# Changes at the interface between a nanobody and a bacterial SH3 domain-containing protein

The target was an SH3 domain-containing protein from Pseudomonadota, and the sequence used may be only one domain of it. The site combined hydrophobic strand residues, a polar loop and part of a helix near the N-terminus. All structures and effects described here were computed, and none was measured.

Target sequence: MSAIIKSFLAKYKLTNLAAALVWVVLPLTAQADSGHQAQTNKDAIVRSCPNRLCPVVQTLPKGIKFSWVLAKNGFVNIADSTLWVATTDIK

Starting nanobody sequence: EVQLVESGGGLVQPGGSLRLSCVGSGRTSGIFYTGWYRQAPGQEPEFLARIFSLGSTDYADSVKGRFTISRDLAKSTVYLQMDYLKPEDTAVYYCNAFFLSGPGNAWGQGTQVTVSS

The predicted pose of the binder on its target:
């Protein structure tokens, strides 16, 4: 819980700094291979939960790429977020 | 790289107000939303508010009506106006920016808000 957020904060803060200094060593491992890629095939609706009745927060134009690892109810979760896009809006 | 710097925290009496600022520098293009979280000791982090790139806003129920998120695009700054503060609002407040493409999330260092008489 708070350790997850602290770990997340430390990872991104250290990665931002370390990428300037330690680019060669650690961030190269596996993160590019850990998720799926999607690209919007139309103007895609972004929602706050994985349901077509969930609030719309914004739209994405066609052709926008993003990573995902979680899928639920015909939606995929934009990686590292609480946001969801219907699978019918992506390819 | 993007860097986020929070300011405006401090000690305030119950019922008082504070305005937090989050100044972005570096690569700020491509931010999908900017938001605020807080964490008190021994507690899980709590989402407060965010403002999306096209201007829509989203608030946690616990702060609706007391907190207002806004921005000044010319200054690359996002604000959190906090009104009628309570001791329960005591926490470290973090600014966050989210990108659809890596690095995903960027975070500021946090600013302490203490509400005490």
């Amino acid at each position: 819980m708070s350790a997850i957020i602290k770990s997340f904060l430390a990872k991104y803060k250290l990665t931002n700094l370390a990428a300037a200094l330690v680019w060669v060593v650690l961030p190269l491992t596996a993160q590019a291979d850990s998720g799926h890629q999607a690209q919007t095939n139309k103007d895609a609706i972004v929602r706050s939960c994985p349901n077509r009745l969930c609030p719309v927060v914004q739209t994405l134009p066609k052709g926008i790429k993003f990573s995902w690892v979680l899928a639920k109810n015909g939606f995929v979760n934009i990686a590292d977020s609480t946001l969801w896009v219907a699978t019918t809006d992506i390819k | 790289e993007v860097q986020l710097v929070e300011s405006g925290g401090g000690l305030v009496q119950p019922g008082g107000s504070l305005r937090l600022s989050c100044v972005g520098s570096g690569r700020t293009s491509g931010i999908f939303y900017t938001g605020w979280y807080r964490q008190a000791p021994g507690q899980e982090p709590e989402f407060l508010a965010r403002i999306f790139s096209l201007g829509s806003t989203d608030y946690a129920d616990s702060v609706k009506g007391r907190f207002t998120i806004s921005r000044d695009l010319a200054k690359s700054t996002v604000y959190l106006q906090m009104d009628y503060l309570k001791p329960e609002d005591t926490a470290v407040y973090y600014c966050n920016a989210f990108f659809l493409s890596g690095p995903g999330n960027a975070w500021g260092q946090g600013t302490q808000v203490t509400v005490s008489s």

Numbering runs sequentially along each chain and follows no antibody scheme. In the starting model, the nanobody's CDR1 and CDR2 faced the target's strands around V57, Q58, L60 and L83. CDR3 reached target I78, D80 and S81, while framework W107 rested against target F8 and L9. This design was the first lead.

Mutant 1. Y33->W + R50->N was predicted to weaken binding. In CDR1, Y33 had lain against target L83, and in CDR2, R50 had hydrogen-bonded to target T82. Tryptophan needs more room and asparagine has much less reach, so either could have disturbed this patch. The mutant could not be placed with confidence, leaving its contacts unknown.

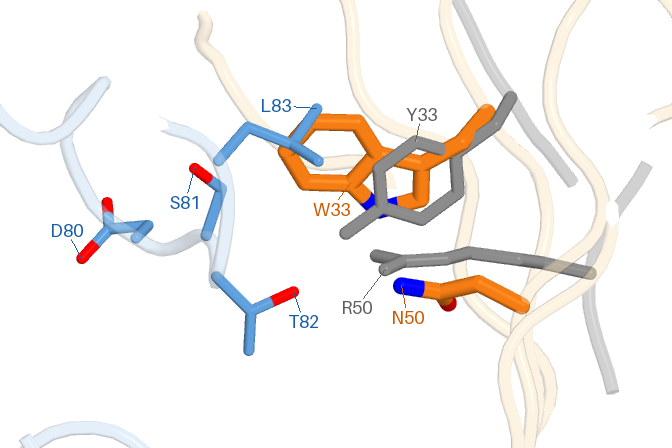
Y33->W + R50->N near target D80, S81, T82 and L83, with old side chains in gray, new ones in orange and target residues in blue. These views use one predicted model apiece and draw its polar contacts as dashes; a bond that most other predictions lack is treated as absent in the text.

Mutant 2. The calculation disfavored F52->Y + L100->M. F52 in CDR2 had touched target V57 and L83, and L100 in CDR3 had touched target L60 and I78. These greasy surfaces may have offered little to a new hydroxyl or a more flexible chain, although no reliable pose emerged to show it.

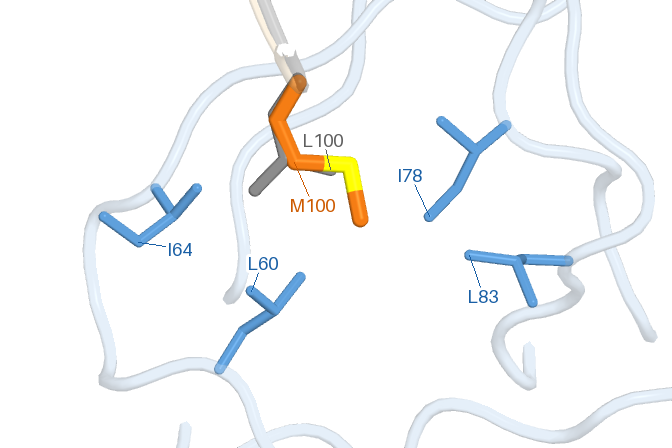
L100->M laid onto the lead's pose, with target L60, I64, I78 and L83.

Mutant 3. R50->S + N105->D was also predicted to weaken binding. Serine is probably too short to replace arginine's bond to target T82. N105 in CDR3 had rested on target F8 and hydrogen-bonded to the backbone of target D80. Aspartate lacks the amide donor and would bring a negative charge near that acidic residue. The mutant's position was uncertain.

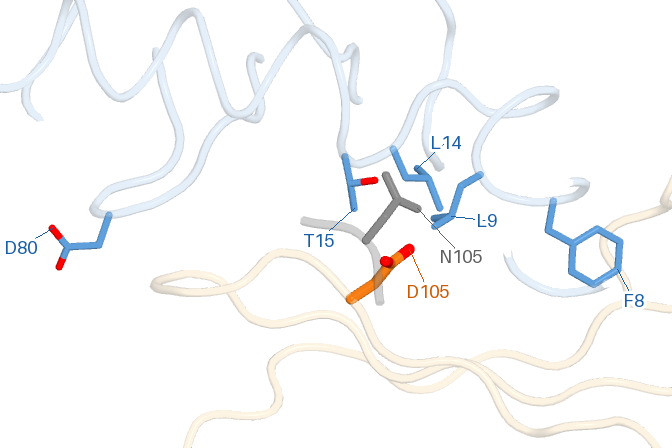
N105->D beside target F8, L9, L14, T15 and D80.

Mutant 4. Weaker binding was predicted for F32->T + R50->F. The F32 ring in CDR1 had spanned target V46, Q58, L60 and L83, a surface threonine could hardly cover. Phenylalanine at 50 also gave up the ability to hydrogen-bond to target T82. No dependable model of the complex resulted.

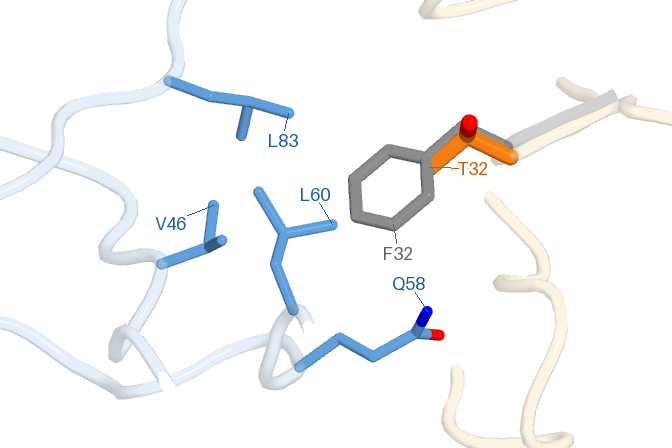
F32->T superposed on the lead's pose, with target V46, Q58, L60 and L83.

Mutant 5. F32->L + N105->I was disfavored by the calculation and gave no trustworthy pose. Leucine kept position 32 hydrophobic but lacked the broad, flat face of the ring. Isoleucine at 105 might have suited target F8, yet its side chain could not bond to the backbone of target D80.

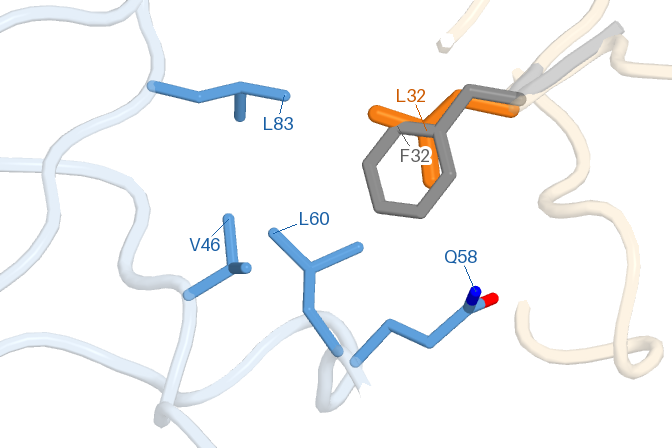
F32->L laid onto the lead's pose, with target V46, Q58, L60 and L83.

Mutant 6. With S53->L + N105->M, predicted binding weakened. S53 in CDR2 had hydrogen-bonded to target Q58 through both backbone and side chain. The pair therefore replaced polar groups directed at target Q58 and D80 with larger, nonpolar ones. That may explain the result, though the new arrangement was unresolved.

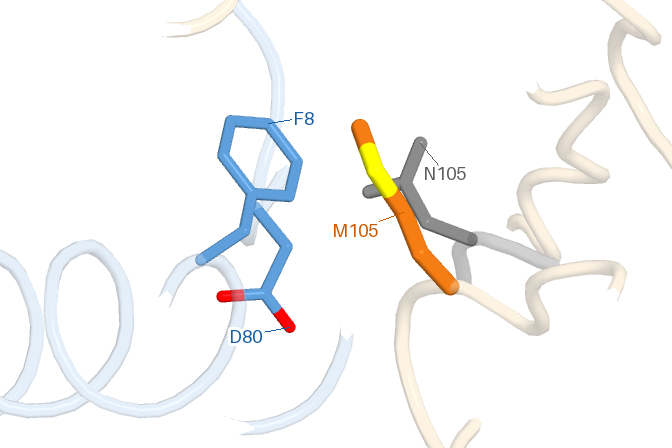
N105->M beside target F8 and D80.

Mutant 7. The calculation went against Y33->N + P103->L. Asparagine offered much less surface for target L83. P103 in CDR3 had made a backbone hydrogen bond to target Y12, which leucine could in principle keep, but losing the proline ring may have loosened the loop. The mutant did not settle convincingly on the target.

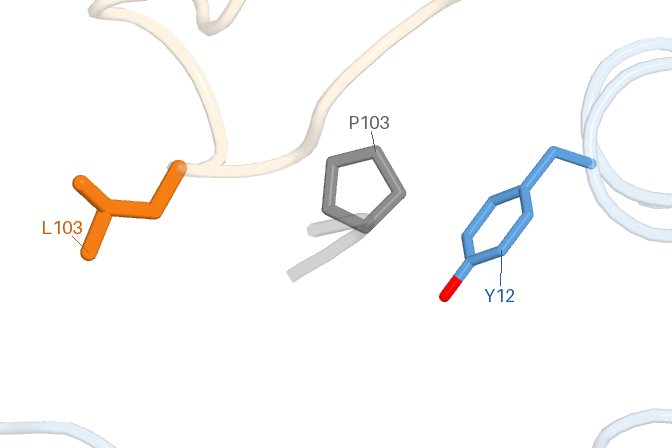
P103->L overlaid on the lead's pose, with target Y12.

Mutant 8. R50->H + N105->T was predicted to weaken binding, again without a credible pose. Both new residues can hydrogen-bond, but both are shorter than those they replaced. Polarity alone may have been insufficient to reach target T82 and the backbone of target D80.

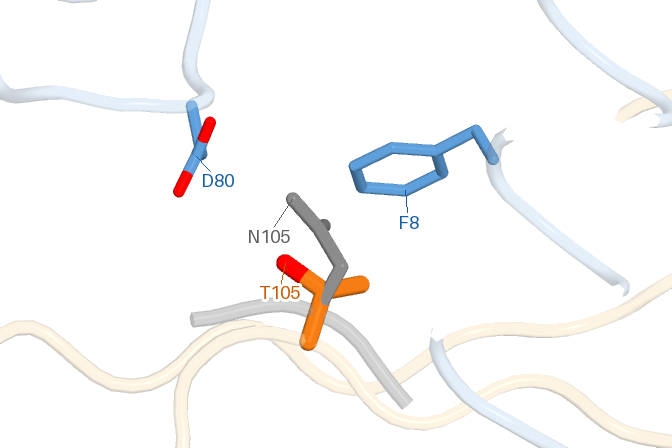
N105->T laid onto the lead's pose, with target F8 and D80.

Mutant 9. F52->L + L100->F was disfavored. It removed a ring next to target V57 and L83 and added one next to target L60 and I78. Since overall hydrophobicity was preserved, shape may have mattered at one or both positions, but the placement was too uncertain to tell. The starting design remained the current lead.

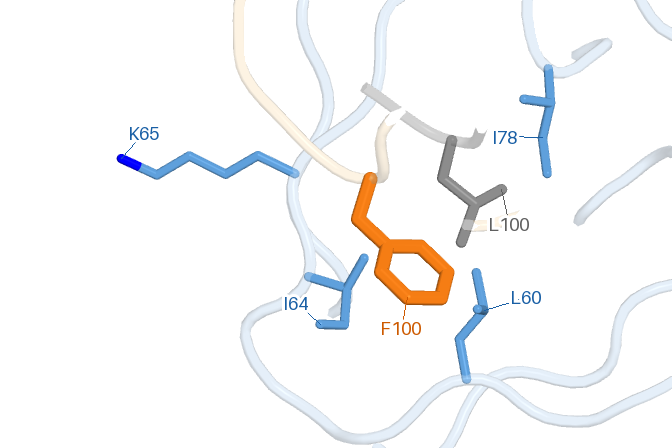
L100->F beside target L60, I64, K65 and I78.

Mutant 10. S56->K + G102->Y was predicted to strengthen binding and became the current lead. S56 in CDR2 had hydrogen-bonded to the backbone of target V57. The longer lysine bonded to the backbone of target V56 and lay against V57, plausibly using both its amine and its aliphatic stem. Neither glycine nor tyrosine at 102, in CDR3, touched the target consistently. The nanobody shifted, losing the S53 backbone bond to target Q58 and the W107 contact with target L9, so the gain could not be assigned to one contact.

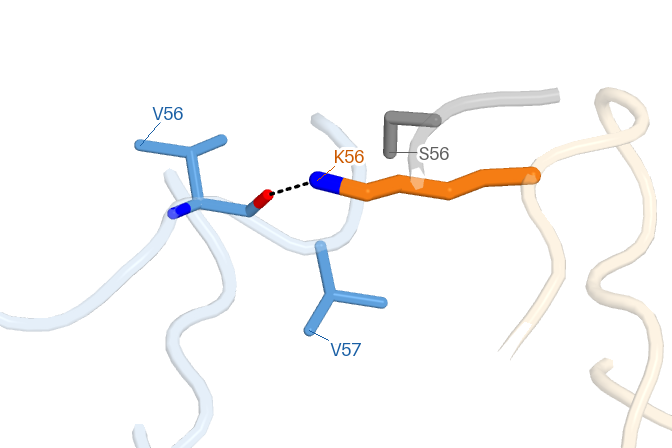
S56->K beside target V56 and V57.

Mutant 11. F32->Y + P103->W was predicted to weaken binding greatly. Tyrosine added a hydroxyl to a ring that had sat among target V46, Q58, L60 and L83, where burying it could be costly. P103 had no stable target contact in the current lead, but tryptophan could have crowded or reshaped CDR3. No reliable pose was found.

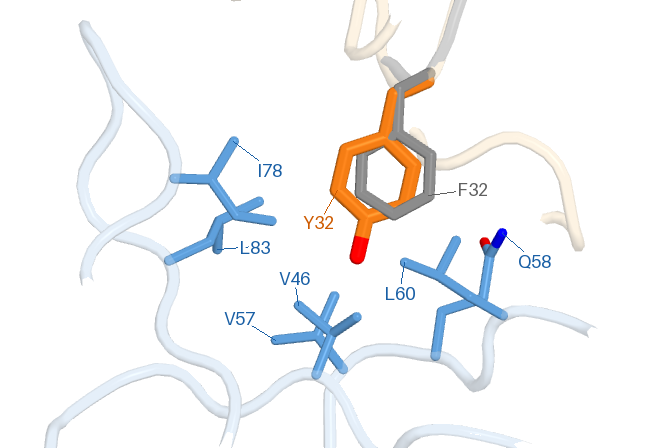
F32->Y superposed on the lead's pose, with target V46, V57, Q58, L60, I78 and L83.

Mutant 12. The calculation disfavored S53->A + L54->V. Both CDR2 residues had engaged target Q58, S53 through its hydroxyl and L54 through a backbone hydrogen bond and side-chain packing. Alanine removed the hydroxyl, and valine shortened the neighboring side chain. The hold on Q58 may have suffered, though the mutant's contacts could not be established.

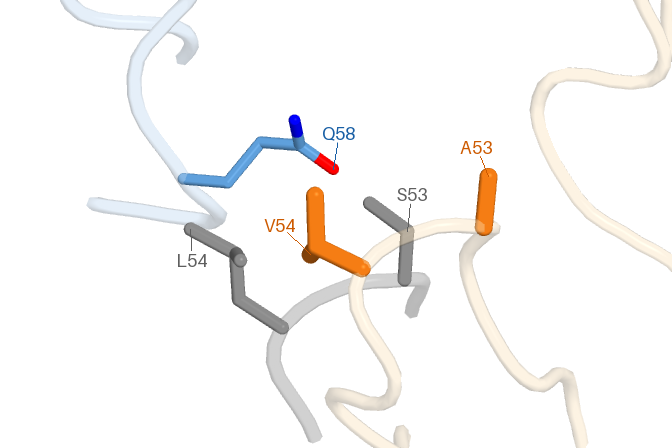
S53->A + L54->V beside target Q58.

Mutant 13. Much weaker binding was predicted for F52->S + F98->G. F52 had covered target V57 and L83, while F98 in CDR3 had lain across target I78, D80 and S81. Removing both rings probably stripped away substantial packing, and glycine may also have made CDR3 more mobile. The complex could not be modelled with confidence.

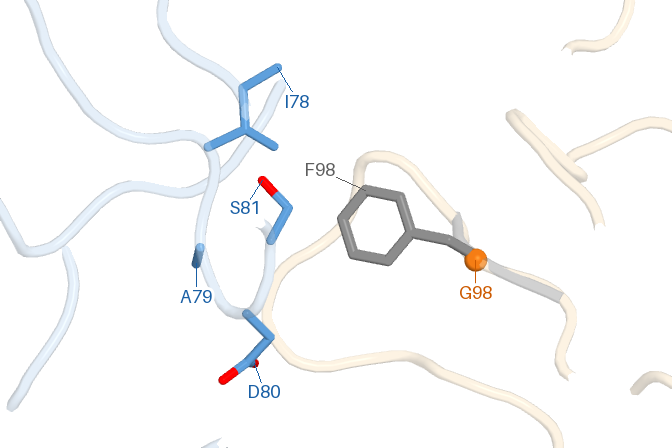
F98->G laid onto the lead's pose, with target I78, A79, D80 and S81.

Mutant 14. F98->L + F99->V was favored by the calculation and became the current lead. Of the old ring's partners, L98 kept only target S81. V99 just grazed target A79, whereas F99 had made no lasting contact. The more telling differences lay further along CDR3 as the pose shifted: L100 packed against target F66 and formed a backbone-to-backbone hydrogen bond with target S67, and the Y102 backbone also bonded to S67. The smaller side chains may have let the loop settle against this strand. That apparently outweighed losing the R50 bond to target T82, the F52 contact with target L83 and the K56 contact with target V57.

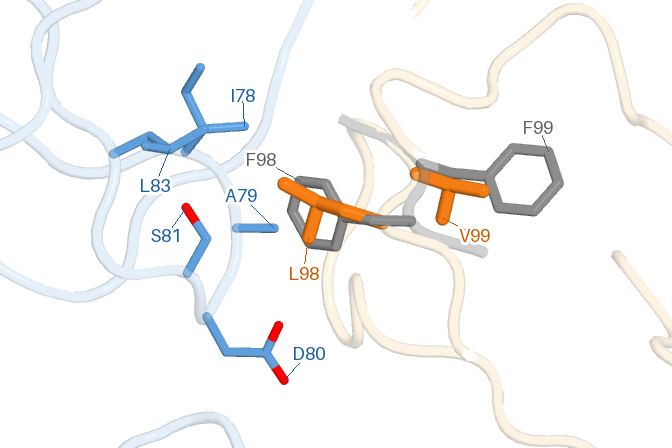
F98->L + F99->V beside target I78, A79, D80, S81 and L83.

Mutant 15. Y33->T + P103->G was strongly disfavored and left no convincing pose. Threonine would cover less of target L83 than tyrosine had. P103 only brushed target D80, but exchanging the most constrained residue for the most flexible could have unsettled the neighboring CDR3 contacts.

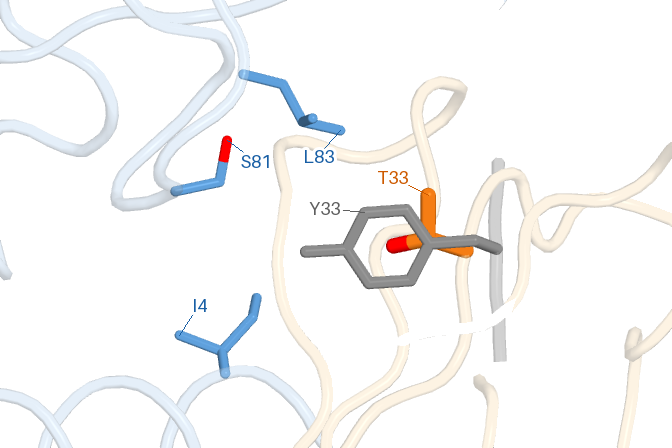
Y33->T near target I4, S81 and L83.

Mutant 16. L54->D + Y102->L was predicted to strengthen binding greatly and became the current lead. D54 made a side-chain hydrogen bond to target Q58, whose amide suits a carboxylate, in place of leucine's backbone bond and packing. Y102 had touched target S34, V69 and D80 and bonded to the S67 backbone region's residue through its own main chain. L102 instead nestled against target S67, V69, A79 and D80, suggesting a good fit for a compact aliphatic group. The pose moved again: F32 exchanged target V46 and L83 for I78, R50 came to rest on target L83, and framework P45 met target I4, while framework Q39 left target F8. The separate shares of the two changes remained unknown.

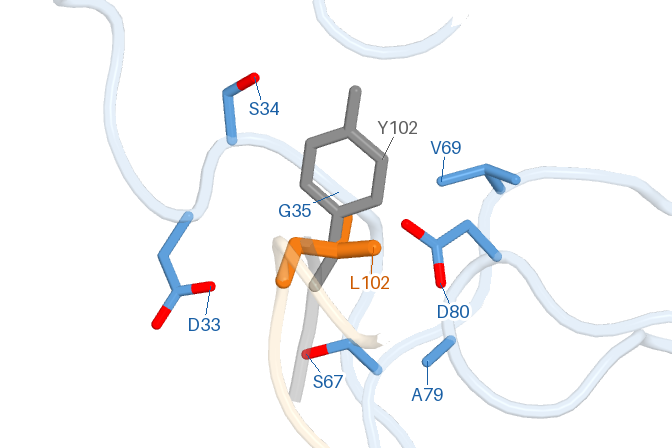
Y102->L among target D33, S34, G35, S67, V69, A79 and D80.

Mutant 17. The calculation strongly disfavored D54->N + N105->I. N54 still hydrogen-bonded to target Q58. N105 had bonded through its side chain to both the backbone and side chain of target D80, but I105 retained only the bond made by its own backbone. R50 and F52 also lost target L83, and the nanobody's D58 lost target V57, although F32 regained target V46. Losing the amide at 105 was the most direct explanation, but the loss of charge at 54 may have contributed.

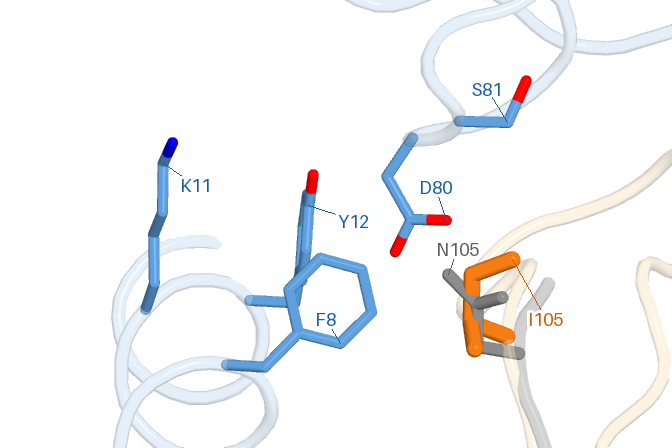
N105->I near target F8, K11, Y12, D80 and S81.

Mutant 18. L98->H + L102->Y was predicted to weaken binding substantially, and its pose was unreliable. Histidine put a polar ring where leucine had touched target S81. Tyrosine had been accommodated at 102 in earlier leads, but may have fitted less well than leucine among target S67, V69, A79 and D80.

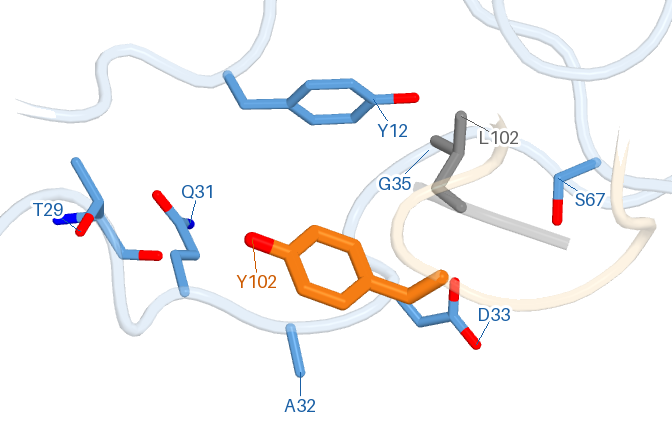
L102->Y laid onto the lead's pose, with target Y12, T29, Q31, A32, D33, G35 and S67.

The best design overall was mutant 16, carrying L54->D + S56->K + F98->L + F99->V + G102->L relative to the start. It was predicted to bind far more strongly than the starting nanobody, and its interface was modelled with confidence.

Final nanobody sequence: EVQLVESGGGLVQPGGSLRLSCVGSGRTSGIFYTGWYRQAPGQEPEFLARIFSDGKTDYADSVKGRFTISRDLAKSTVYLQMDYLKPEDTAVYYCNALVLSLPGNAWGQGTQVTVSS

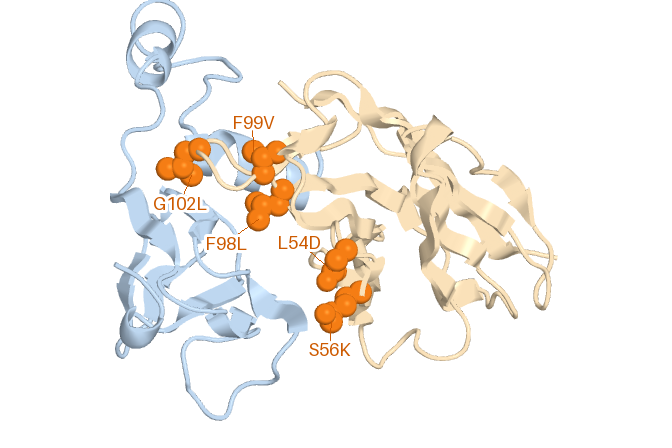
The whole final complex, with the target in pale blue, the nanobody in pale orange and side chains differing from the start as orange spheres.

Because changes came in pairs, the preferences at single positions are inferences. Over the target's strands, the predictions favor keeping the nanobody's aromatic residues: F32 against Q58, L60 and I78, Y33 against L83, and F52 against V57, Q58 and L83. They also favor the long R50 beside target L83 and a hydrogen-bonding partner for target Q58, best supplied here by D54. K56 arrived with a predicted gain but had no evident contact in the final model.

In CDR3, the predictions favor moderate aliphatic side chains: L98 on target S81, V99 next to it, L100 on target F66 with its backbone paired to S67, and L102 against target V69 and A79. Target D80 was held by the G104 backbone and by N105, whose amide appears worth preserving. Framework P45, Y94 and W107 covered target I4, with W107 also on F8. The calculations argue against shrinking or altering the CDR1 and CDR2 aromatics, replacing R50, P103 or N105, and returning rings to positions 98 and 102 together.